Designing a minibinder for small nuclear ribonucleoprotein E

The target is small nuclear ribonucleoprotein E, one of the Sm proteins of the eukaryotic spliceosome. The site spans two helices and a neighboring sheet, where aromatic and aliphatic side chains lie among charged ones.

Target sequence: MASTKVQRVMTQPINLIFRFLQSKARIQIWLFEQKDLRIEGRIIGFDEYMNLVLDDAEEVNIKKKSKKTLGRILLKGDNITLMMSTGK

Starting binder, 94 residues: PSAKEQVEELIEDLEDYEEYAIKEAKKILVKLGLTGGEGKKKIKKLKKILDIYYEHLEELLEELEEEDDDDDDDDDENQMVVPIYPHVFRKVFQ

Folding the sequences together gives this model.
């Protein structure tokens, strides 16, 4: 049986994504195979595969230090490494 | 806990998760009869995937350490860091 710590790591993301949705937090999302780009937005829906519908989304280019408005997008969960709230 | 403390704990959690993930992947490989070279490729792919999570967590930690001098981290209750591990096995075995 996996340790309690490993089980928590495996199951915790869904609960935290739900918290982001309920709080309407603006989040920053880091992408699996793109080092220069991040996505910011507000979660308005998600599914069991952690695919996200983001509203007011922006593409943030870390290298160019620029932003591009995307509006409402679907982001596939298997492209995401981590997400974090921006505190705003 | 602060975002920095959350990331430090997540890095430690990932170390334990990697040990678990490799062990579970080996069990799956035995059940599928994928021993030898094909099995080793799957384990190597798993490690490469997890290395990307390590790199991103360490990069985030570095960014958060740069912010310590500015004292902008006081709103840490609103900063939650969520790594997305659940699809790691799908990436390896699909």
């Amino acid at each position: 049986m996996a340790s309690t710590k490993v089980q928590r790591v495996m199951t915790q993301p869904i609960n935290l994504i739900f918290r982001f949705l309920q709080s309407k937090a603006r989040i920053q999302i880091w992408l699996f195979e793109q080092k220069d780009l991040r996505i910011e937005g507000r979660i308005i829906g998600f599914d069991e595969y952690m695919n996200l519908v983001l509203d007011d989304a922006e593409e943030v280019n870390i290298k160019k230090k620029s932003k591009k408005t995307l509006g409402r997008i679907l982001l596939k969960g298997d492209n995401i490494t981590l997400m974090m709230s921006t505190g705003k | 806990p602060s975002a920095k403390e959350q990331v430090e704990e997540l890095i430690e959690d990932l170390e334990d998760y990697e040990e678990y993930a490799i062990k579970e992947a080996k069990k799956i490989l035995v059940k599928l009869g994928l021993t030898g070279g094909e099995g080793k490729k799957k384990i190597k792919k798993l490690k490469k995937i997890l290395d990307i999570y390590y790199e991103h967590l360490e990069e985030l930690l570095e960014e958060l350490e740069e912010e310590d001098d500015d004292d902008d981290d006081d709103d840490d209750e609103n900063q939650m860091v969520v790594p997305i591990y659940p699809h790691v096995f799908r990436k390896v075995f699909q």

All structures and binding outcomes here are computed, not measured. Each round mutates the incumbent, the best binder so far, and mutations carry forward only where stated.

Is predicted binding diminished with serine in place of Tyr53 and threonine in place of His56? Yes, greatly. In the binder's second helix, Ser53 loses the tyrosine's packing against target Phe32 and Thr81. Thr56 still meets target Trp30 but no longer hydrogen-bonds to Thr81. Either loss could be responsible.

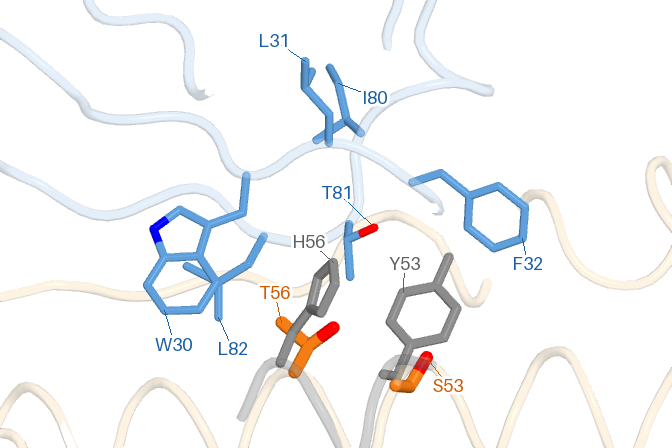
Threonine in place of His56 and serine in place of Tyr53 near target Trp30, Phe32 and Thr81, with old side chains gray, new ones orange and target residues blue. In every panel, a dashed line is a polar contact in that particular model; the description keeps to bonds found in a majority of the models.

Would a variant with tryptophan in place of both Val82 and Ile84 bind better or worse? Worse; predicted binding drops. On the binder's strand, Trp82 gives up target Pro13 and Phe20, while Trp84 in the following loop touches more of the target than isoleucine does. Backbone pairing survives, so the bulky rings may simply fit less well.

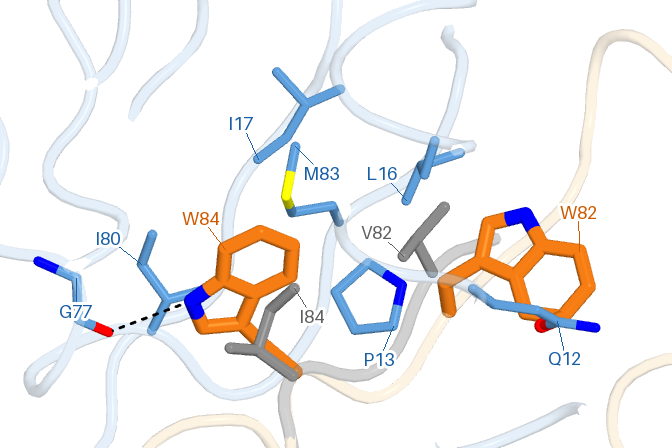
Tryptophan in place of Val82 and Ile84, near target Pro13, Leu16 and Met83.

Do valine in place of Tyr53 and valine in place of Leu60 raise predicted binding? They don't; they lower it. Val53 keeps target Phe32 but loses Thr81, and Val60 retains the leucine's partners, target Trp30, Leu82 and Met84. Valine's shorter reach and lower helix propensity are plausible causes.

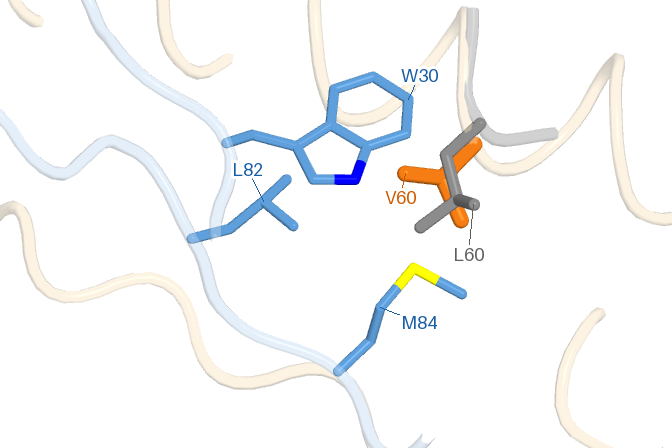
Valine in place of Leu60, near target Trp30, Leu82 and Met84.

Is there any benefit from phenylalanine in place of Tyr17 and tryptophan in place of Met80? Neither benefit nor harm is predicted. Phe17, in the first helix, keeps target Met10 and adds Val9. Trp80 leaves target Arg19 and Phe20 for Met84 and loses its backbone bonds to Ser85. The contacts do not explain why this costs so little.

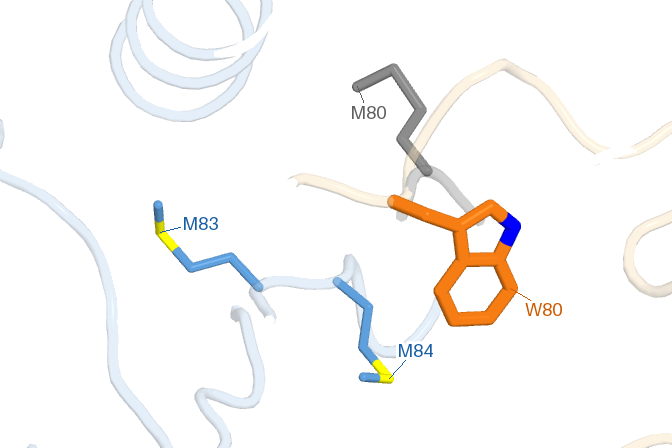
Tryptophan in place of Met80 near target Met83 and Met84, with the old binder overlaid on the new pose.

Is modelled binding diminished by phenylalanine in place of Val82 and proline in place of Ile84? Yes, it is diminished. Phe82 loses target Phe20, although it gains Met50. Proline has no amide hydrogen to donate, and the backbone bonds to target Thr81 and Met83 both disappear, suggesting that the strand pairing is disrupted.

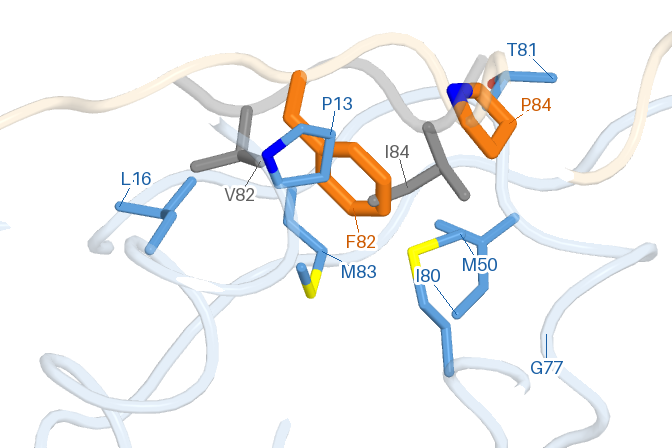
Phenylalanine in place of Val82 and proline in place of Ile84, near target Met50, Thr81 and Met83.

Is binding better or worse with glutamine in place of Met80 and lysine in place of Arg90? Better; predicted binding improves, and both mutations join the incumbent. Gln80 keeps target Phe20 and the backbone bonds to Ser85 while releasing Arg19. In the third helix, Lys90 grazes target Asp78 where arginine grazes Tyr49. A polar strand residue or a better-placed positive charge could help, but the effects cannot be separated.

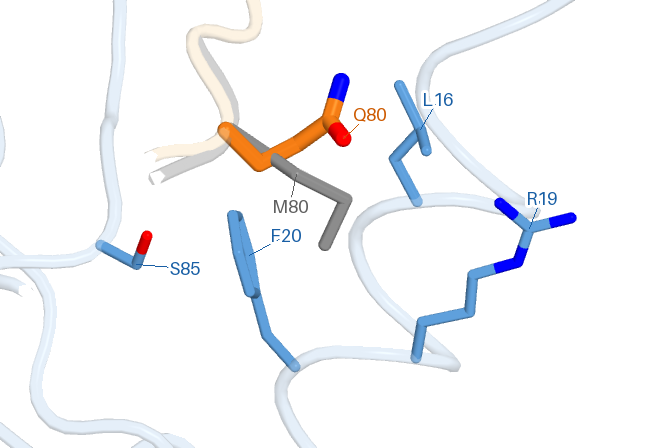
Glutamine in place of Met80, near target Arg19, Phe20 and Ser85.

Do methionine in place of Tyr20 and lysine in place of Tyr53 raise computed binding? No, they lower it sharply. In the incumbent, Tyr20 lies against target Ala2, Val6 and Met10, and Tyr53 against target Phe32 and Thr81. The variant cannot be placed reliably, so its contacts are unknown, though a charged lysine seems a poor partner for that patch.

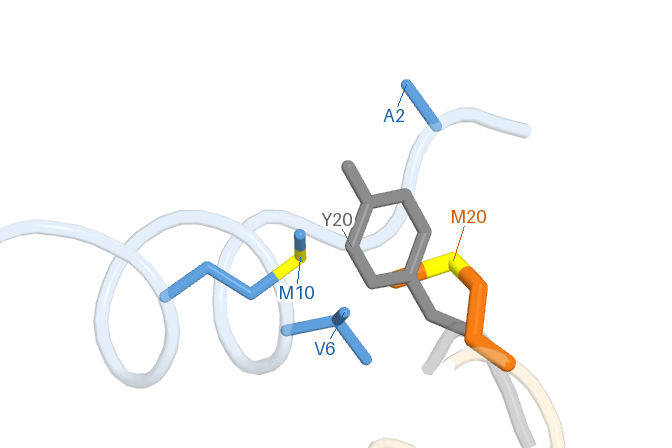
Methionine in place of Tyr20, with target Ala2, Val6 and Met10.

Does any benefit come from methionine in place of Gln80 and phenylalanine in place of Val82? None; the pair is a predicted liability. Both positions lose target Phe20 and their backbone bonds, and binder Val81 takes over the pairing with target Met83. Since methionine pairs normally in the starting design, phenylalanine is the likelier cause of this slipped strand.

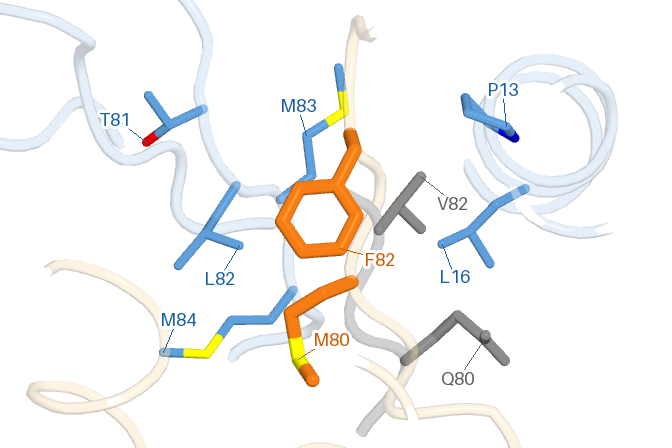
Methionine in place of Gln80 and phenylalanine in place of Val82 near target Pro13, Leu82 and Met84, with the old binder overlaid on the new pose.

Is predicted binding diminished by valine in place of Ile49 and isoleucine in place of His56? Yes. Val49 still touches target Phe32, but Ile56 cannot make histidine's hydrogen bond to target Thr81. Binder Glu59 and Glu63 also come off target Trp30, hinting that the helix sits less snugly.

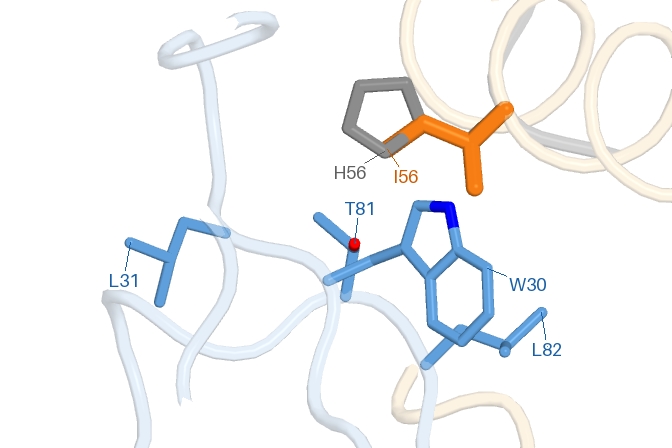
Isoleucine in place of His56, near target Trp30, Thr81 and Leu82.

With tryptophan in place of His56 and isoleucine in place of Pro83, does the variant bind the target better or worse than the incumbent? Far worse; predicted binding falls steeply. Trp56 loses the hydrogen bond to target Thr81 and spreads onto Gln34 and Lys35. Position 83 only brushes the target either way, so excess bulk at 56 is the stronger suspect.

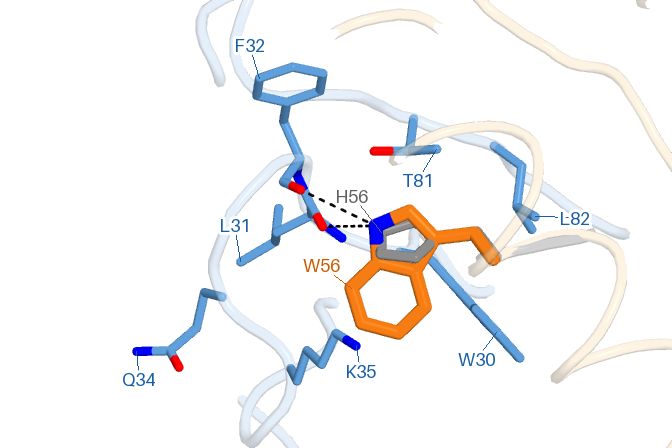
Tryptophan in place of His56, near target Trp30, Gln34, Lys35 and Thr81.

Do isoleucine in place of Tyr20 and methionine in place of Val81 raise modelled binding? They don't; they reduce it. Ile20 loses target Met10. Met81 settles against target Met84, but neighboring binder Val82 loses target Phe20, so a disturbed strand may contribute.

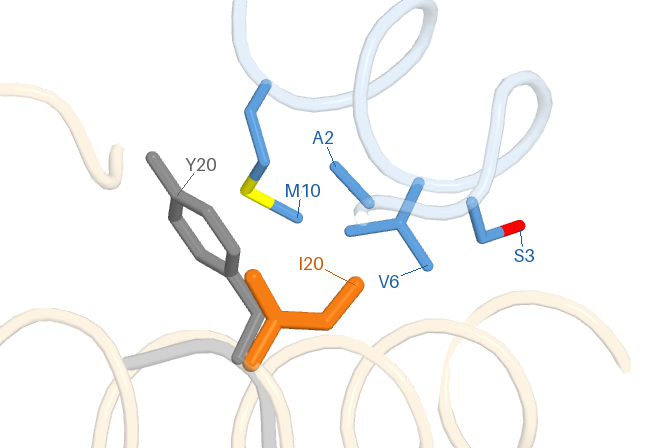
Isoleucine in place of Tyr20, near target Ala2, Val6 and Met10.

Is anything gained from asparagine in place of Asp13 and proline in place of Glu59? Nothing; they are a severe predicted liability. Neutral Asn13 loses the salt bridge to target Arg8. Pro59 loses both the bridge to target Arg38 and the packing against Trp30, and probably distorts the second helix too.

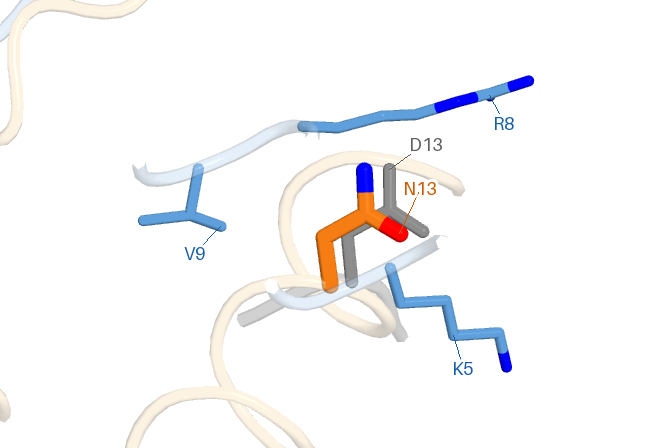
Asparagine in place of Asp13, near target Lys5, Arg8 and Val9.

Is computed binding diminished with glutamate in place of Tyr20 and leucine in place of Pro83? No, it is about the same. Glu20 gives up the tyrosine's packing and merely skims target Val6, while position 83 stays peripheral. Tyr20 therefore looks dispensable, which points to the accompanying mutations in its earlier rounds.

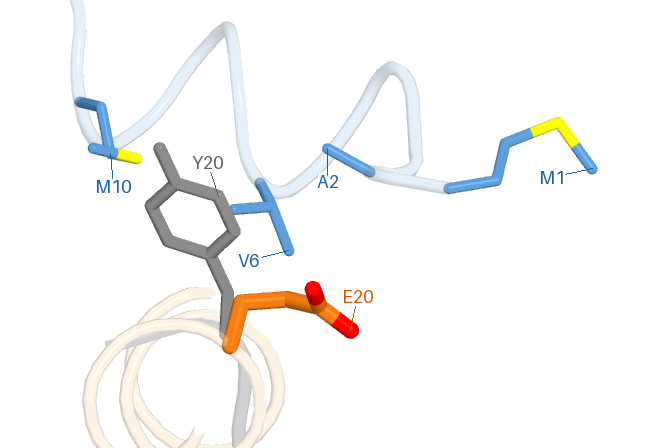
Glutamate in place of Tyr20, near target Ala2, Val6 and Met10.

Would a binder with methionine in place of Glu59 and proline in place of Leu60 do better or worse? Much worse; predicted binding collapses, and no dependable arrangement of the complex emerges. The original residues both cover target Trp30, with the glutamate also bridging to Arg38. Removing that charge and putting proline within the helix could each do damage.

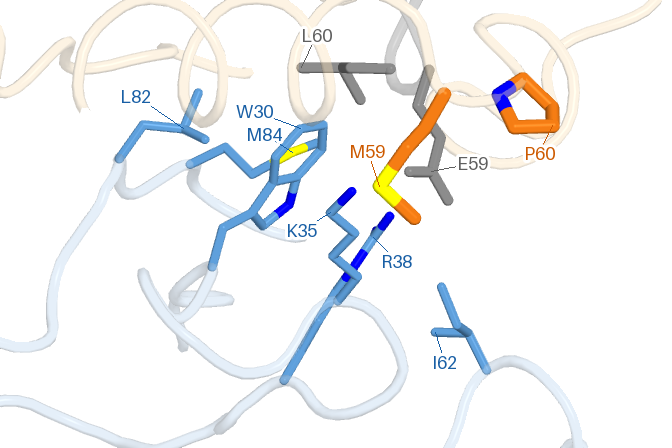
Methionine in place of Glu59 and proline in place of Leu60, with target Trp30, Arg38 and Met84.

Do alanine in place of His56 and valine in place of Pro86 raise predicted binding? They do, and both enter the incumbent. Ala56 touches only target Trp30, so the hydrogen bond to Thr81 is not essential. In the loop, Val86 meets target Gln12 where proline meets Met50, and binder His87 gains a hydrogen bond to the backbone of target Asp78. Small, helix-favoring alanine may fit where branched or bulky residues do not, though valine could equally account for the gain.

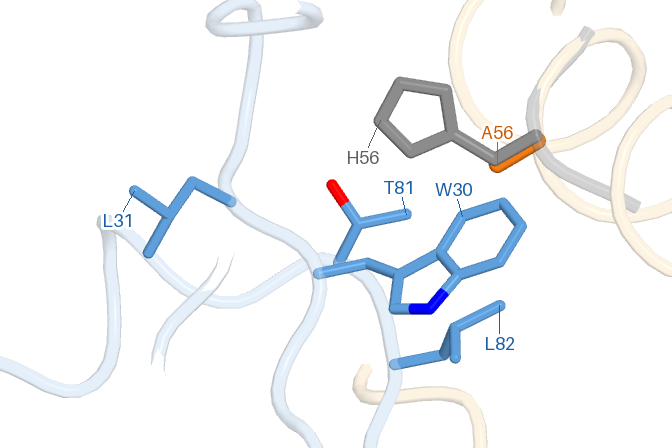
Alanine in place of His56, near target Trp30 and Thr81.

Is there any benefit from glutamate in place of Asp16 and arginine in place of Lys48? No benefit is predicted, and no harm. Glu16 stays against target Lys5 and adds a hydrogen bond to Ser3, perhaps too exposed to matter. Position 48 makes no lasting target contact with either side chain.

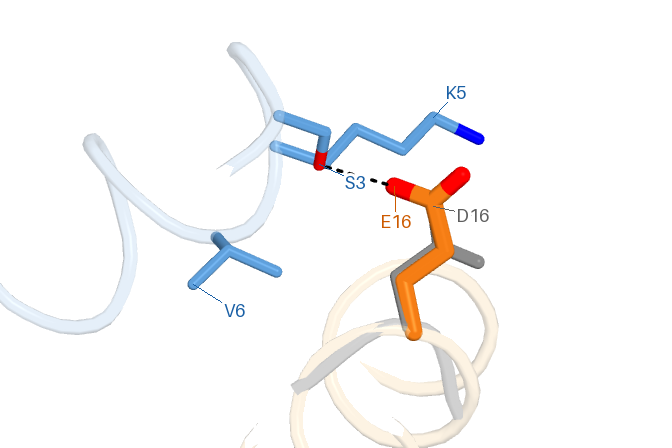
Glutamate in place of Asp16, near target Ser3 and Lys5.

Is predicted binding diminished by glutamate in place of Asp16 together with leucine in place of His87? Yes, drastically. Glu16 behaves as in the previous, neutral round, which implicates leucine. Leu87, in the third helix, touches target Met50 and Gly77, but its nonpolar side chain cannot replace histidine's hydrogen bonds to the backbone of target Tyr49 and Asp78.

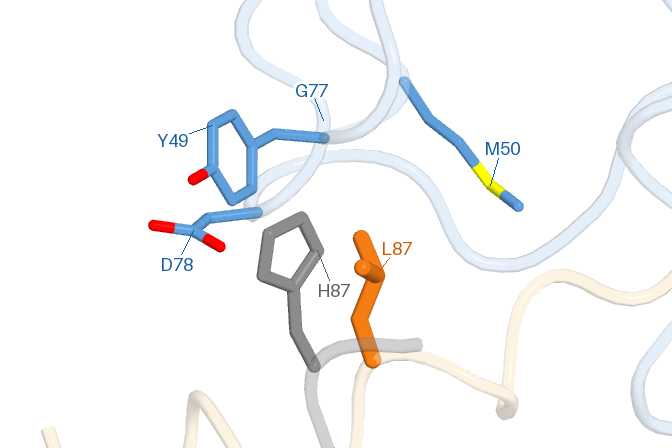
Leucine in place of His87, near target Tyr49, Met50, Gly77 and Asp78.

Is binding better or worse with serine in place of Thr35 and leucine in place of Asp72? Neither; the prediction is about the same. Both positions lie in binder loops that make no persistent contact with the target before or after.

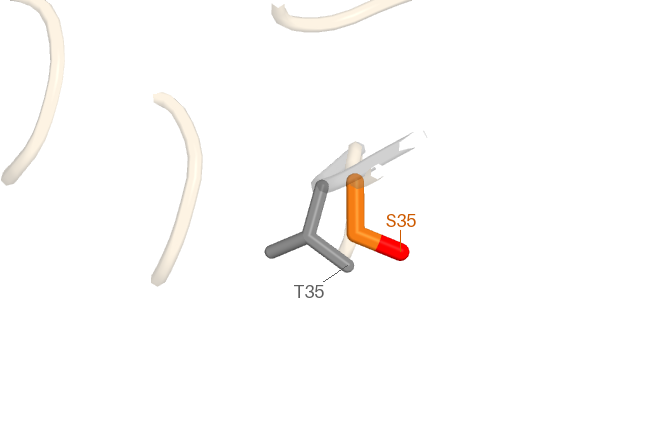
Serine in place of Thr35, with no target residue near enough to show.

Do arginine in place of Lys48 and leucine in place of Asp72 raise binding? They don't; modelled binding is flat. Neither engages the target, and a new hydrogen bond from binder Gln79 to the backbone of target Ser85 brings no evident gain.

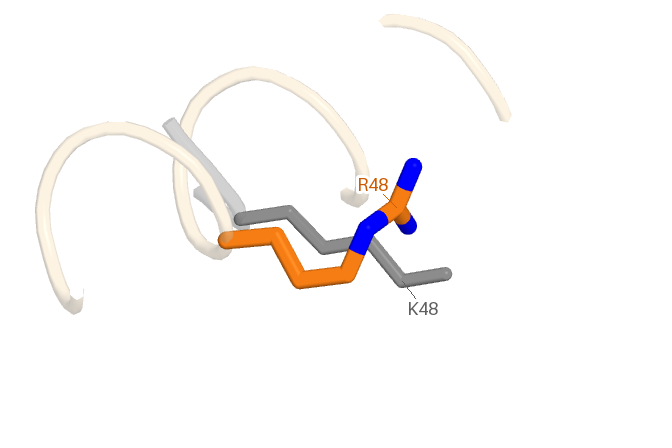
Arginine in place of Lys48, with no target residue near enough to show.

The best design carries alanine in place of His56, glutamine in place of Met80, valine in place of Pro86 and lysine in place of Arg90. It is predicted to bind far better than the start, with a confidently modelled interface in which Lys90 forms a salt bridge to target Asp78.

Final sequence: PSAKEQVEELIEDLEDYEEYAIKEAKKILVKLGLTGGEGKKKIKKLKKILDIYYEALEELLEELEEEDDDDDDDDDENQQVVPIYVHVFKKVFQ

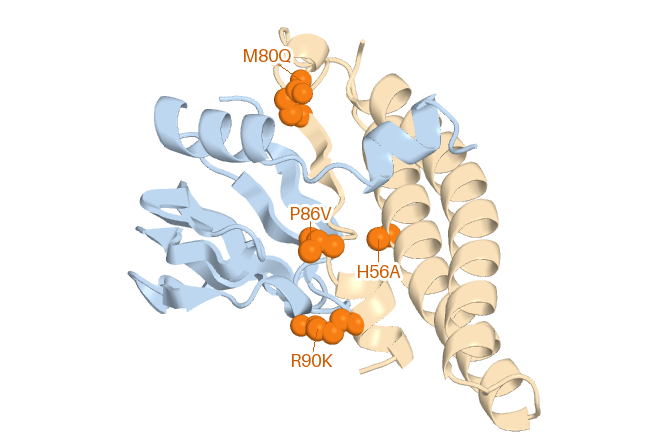
The whole final complex, with the target pale blue, the binder pale orange and side chains that differ from the start as orange spheres.

The predictions favor a binder strand and loop that pair with the backbone of target Thr81, Met83 and Ser85, with glutamine at binder position 80 and modest aliphatic side chains at 82 and 84. Just beyond, they favor a hydrogen-bonding histidine at 87, accompanied by valine at 86 and lysine at 90. Along the second helix, they favor tyrosine at 53 against target Phe32, alanine at 56 and leucine at 60 against target Trp30, and glutamates at 59 and 63 facing target Arg38. Acidic residues in the first helix complement target Lys5 and Arg8.

Because the mutations come in pairs, these individual preferences remain inferences. The predictions disfavor aromatic bulk at binder position 82, branched or oversized residues at 56, proline at 59, 60 or 84, and the loss of Tyr53 or His87, while changes away from the interface offer no computed gain.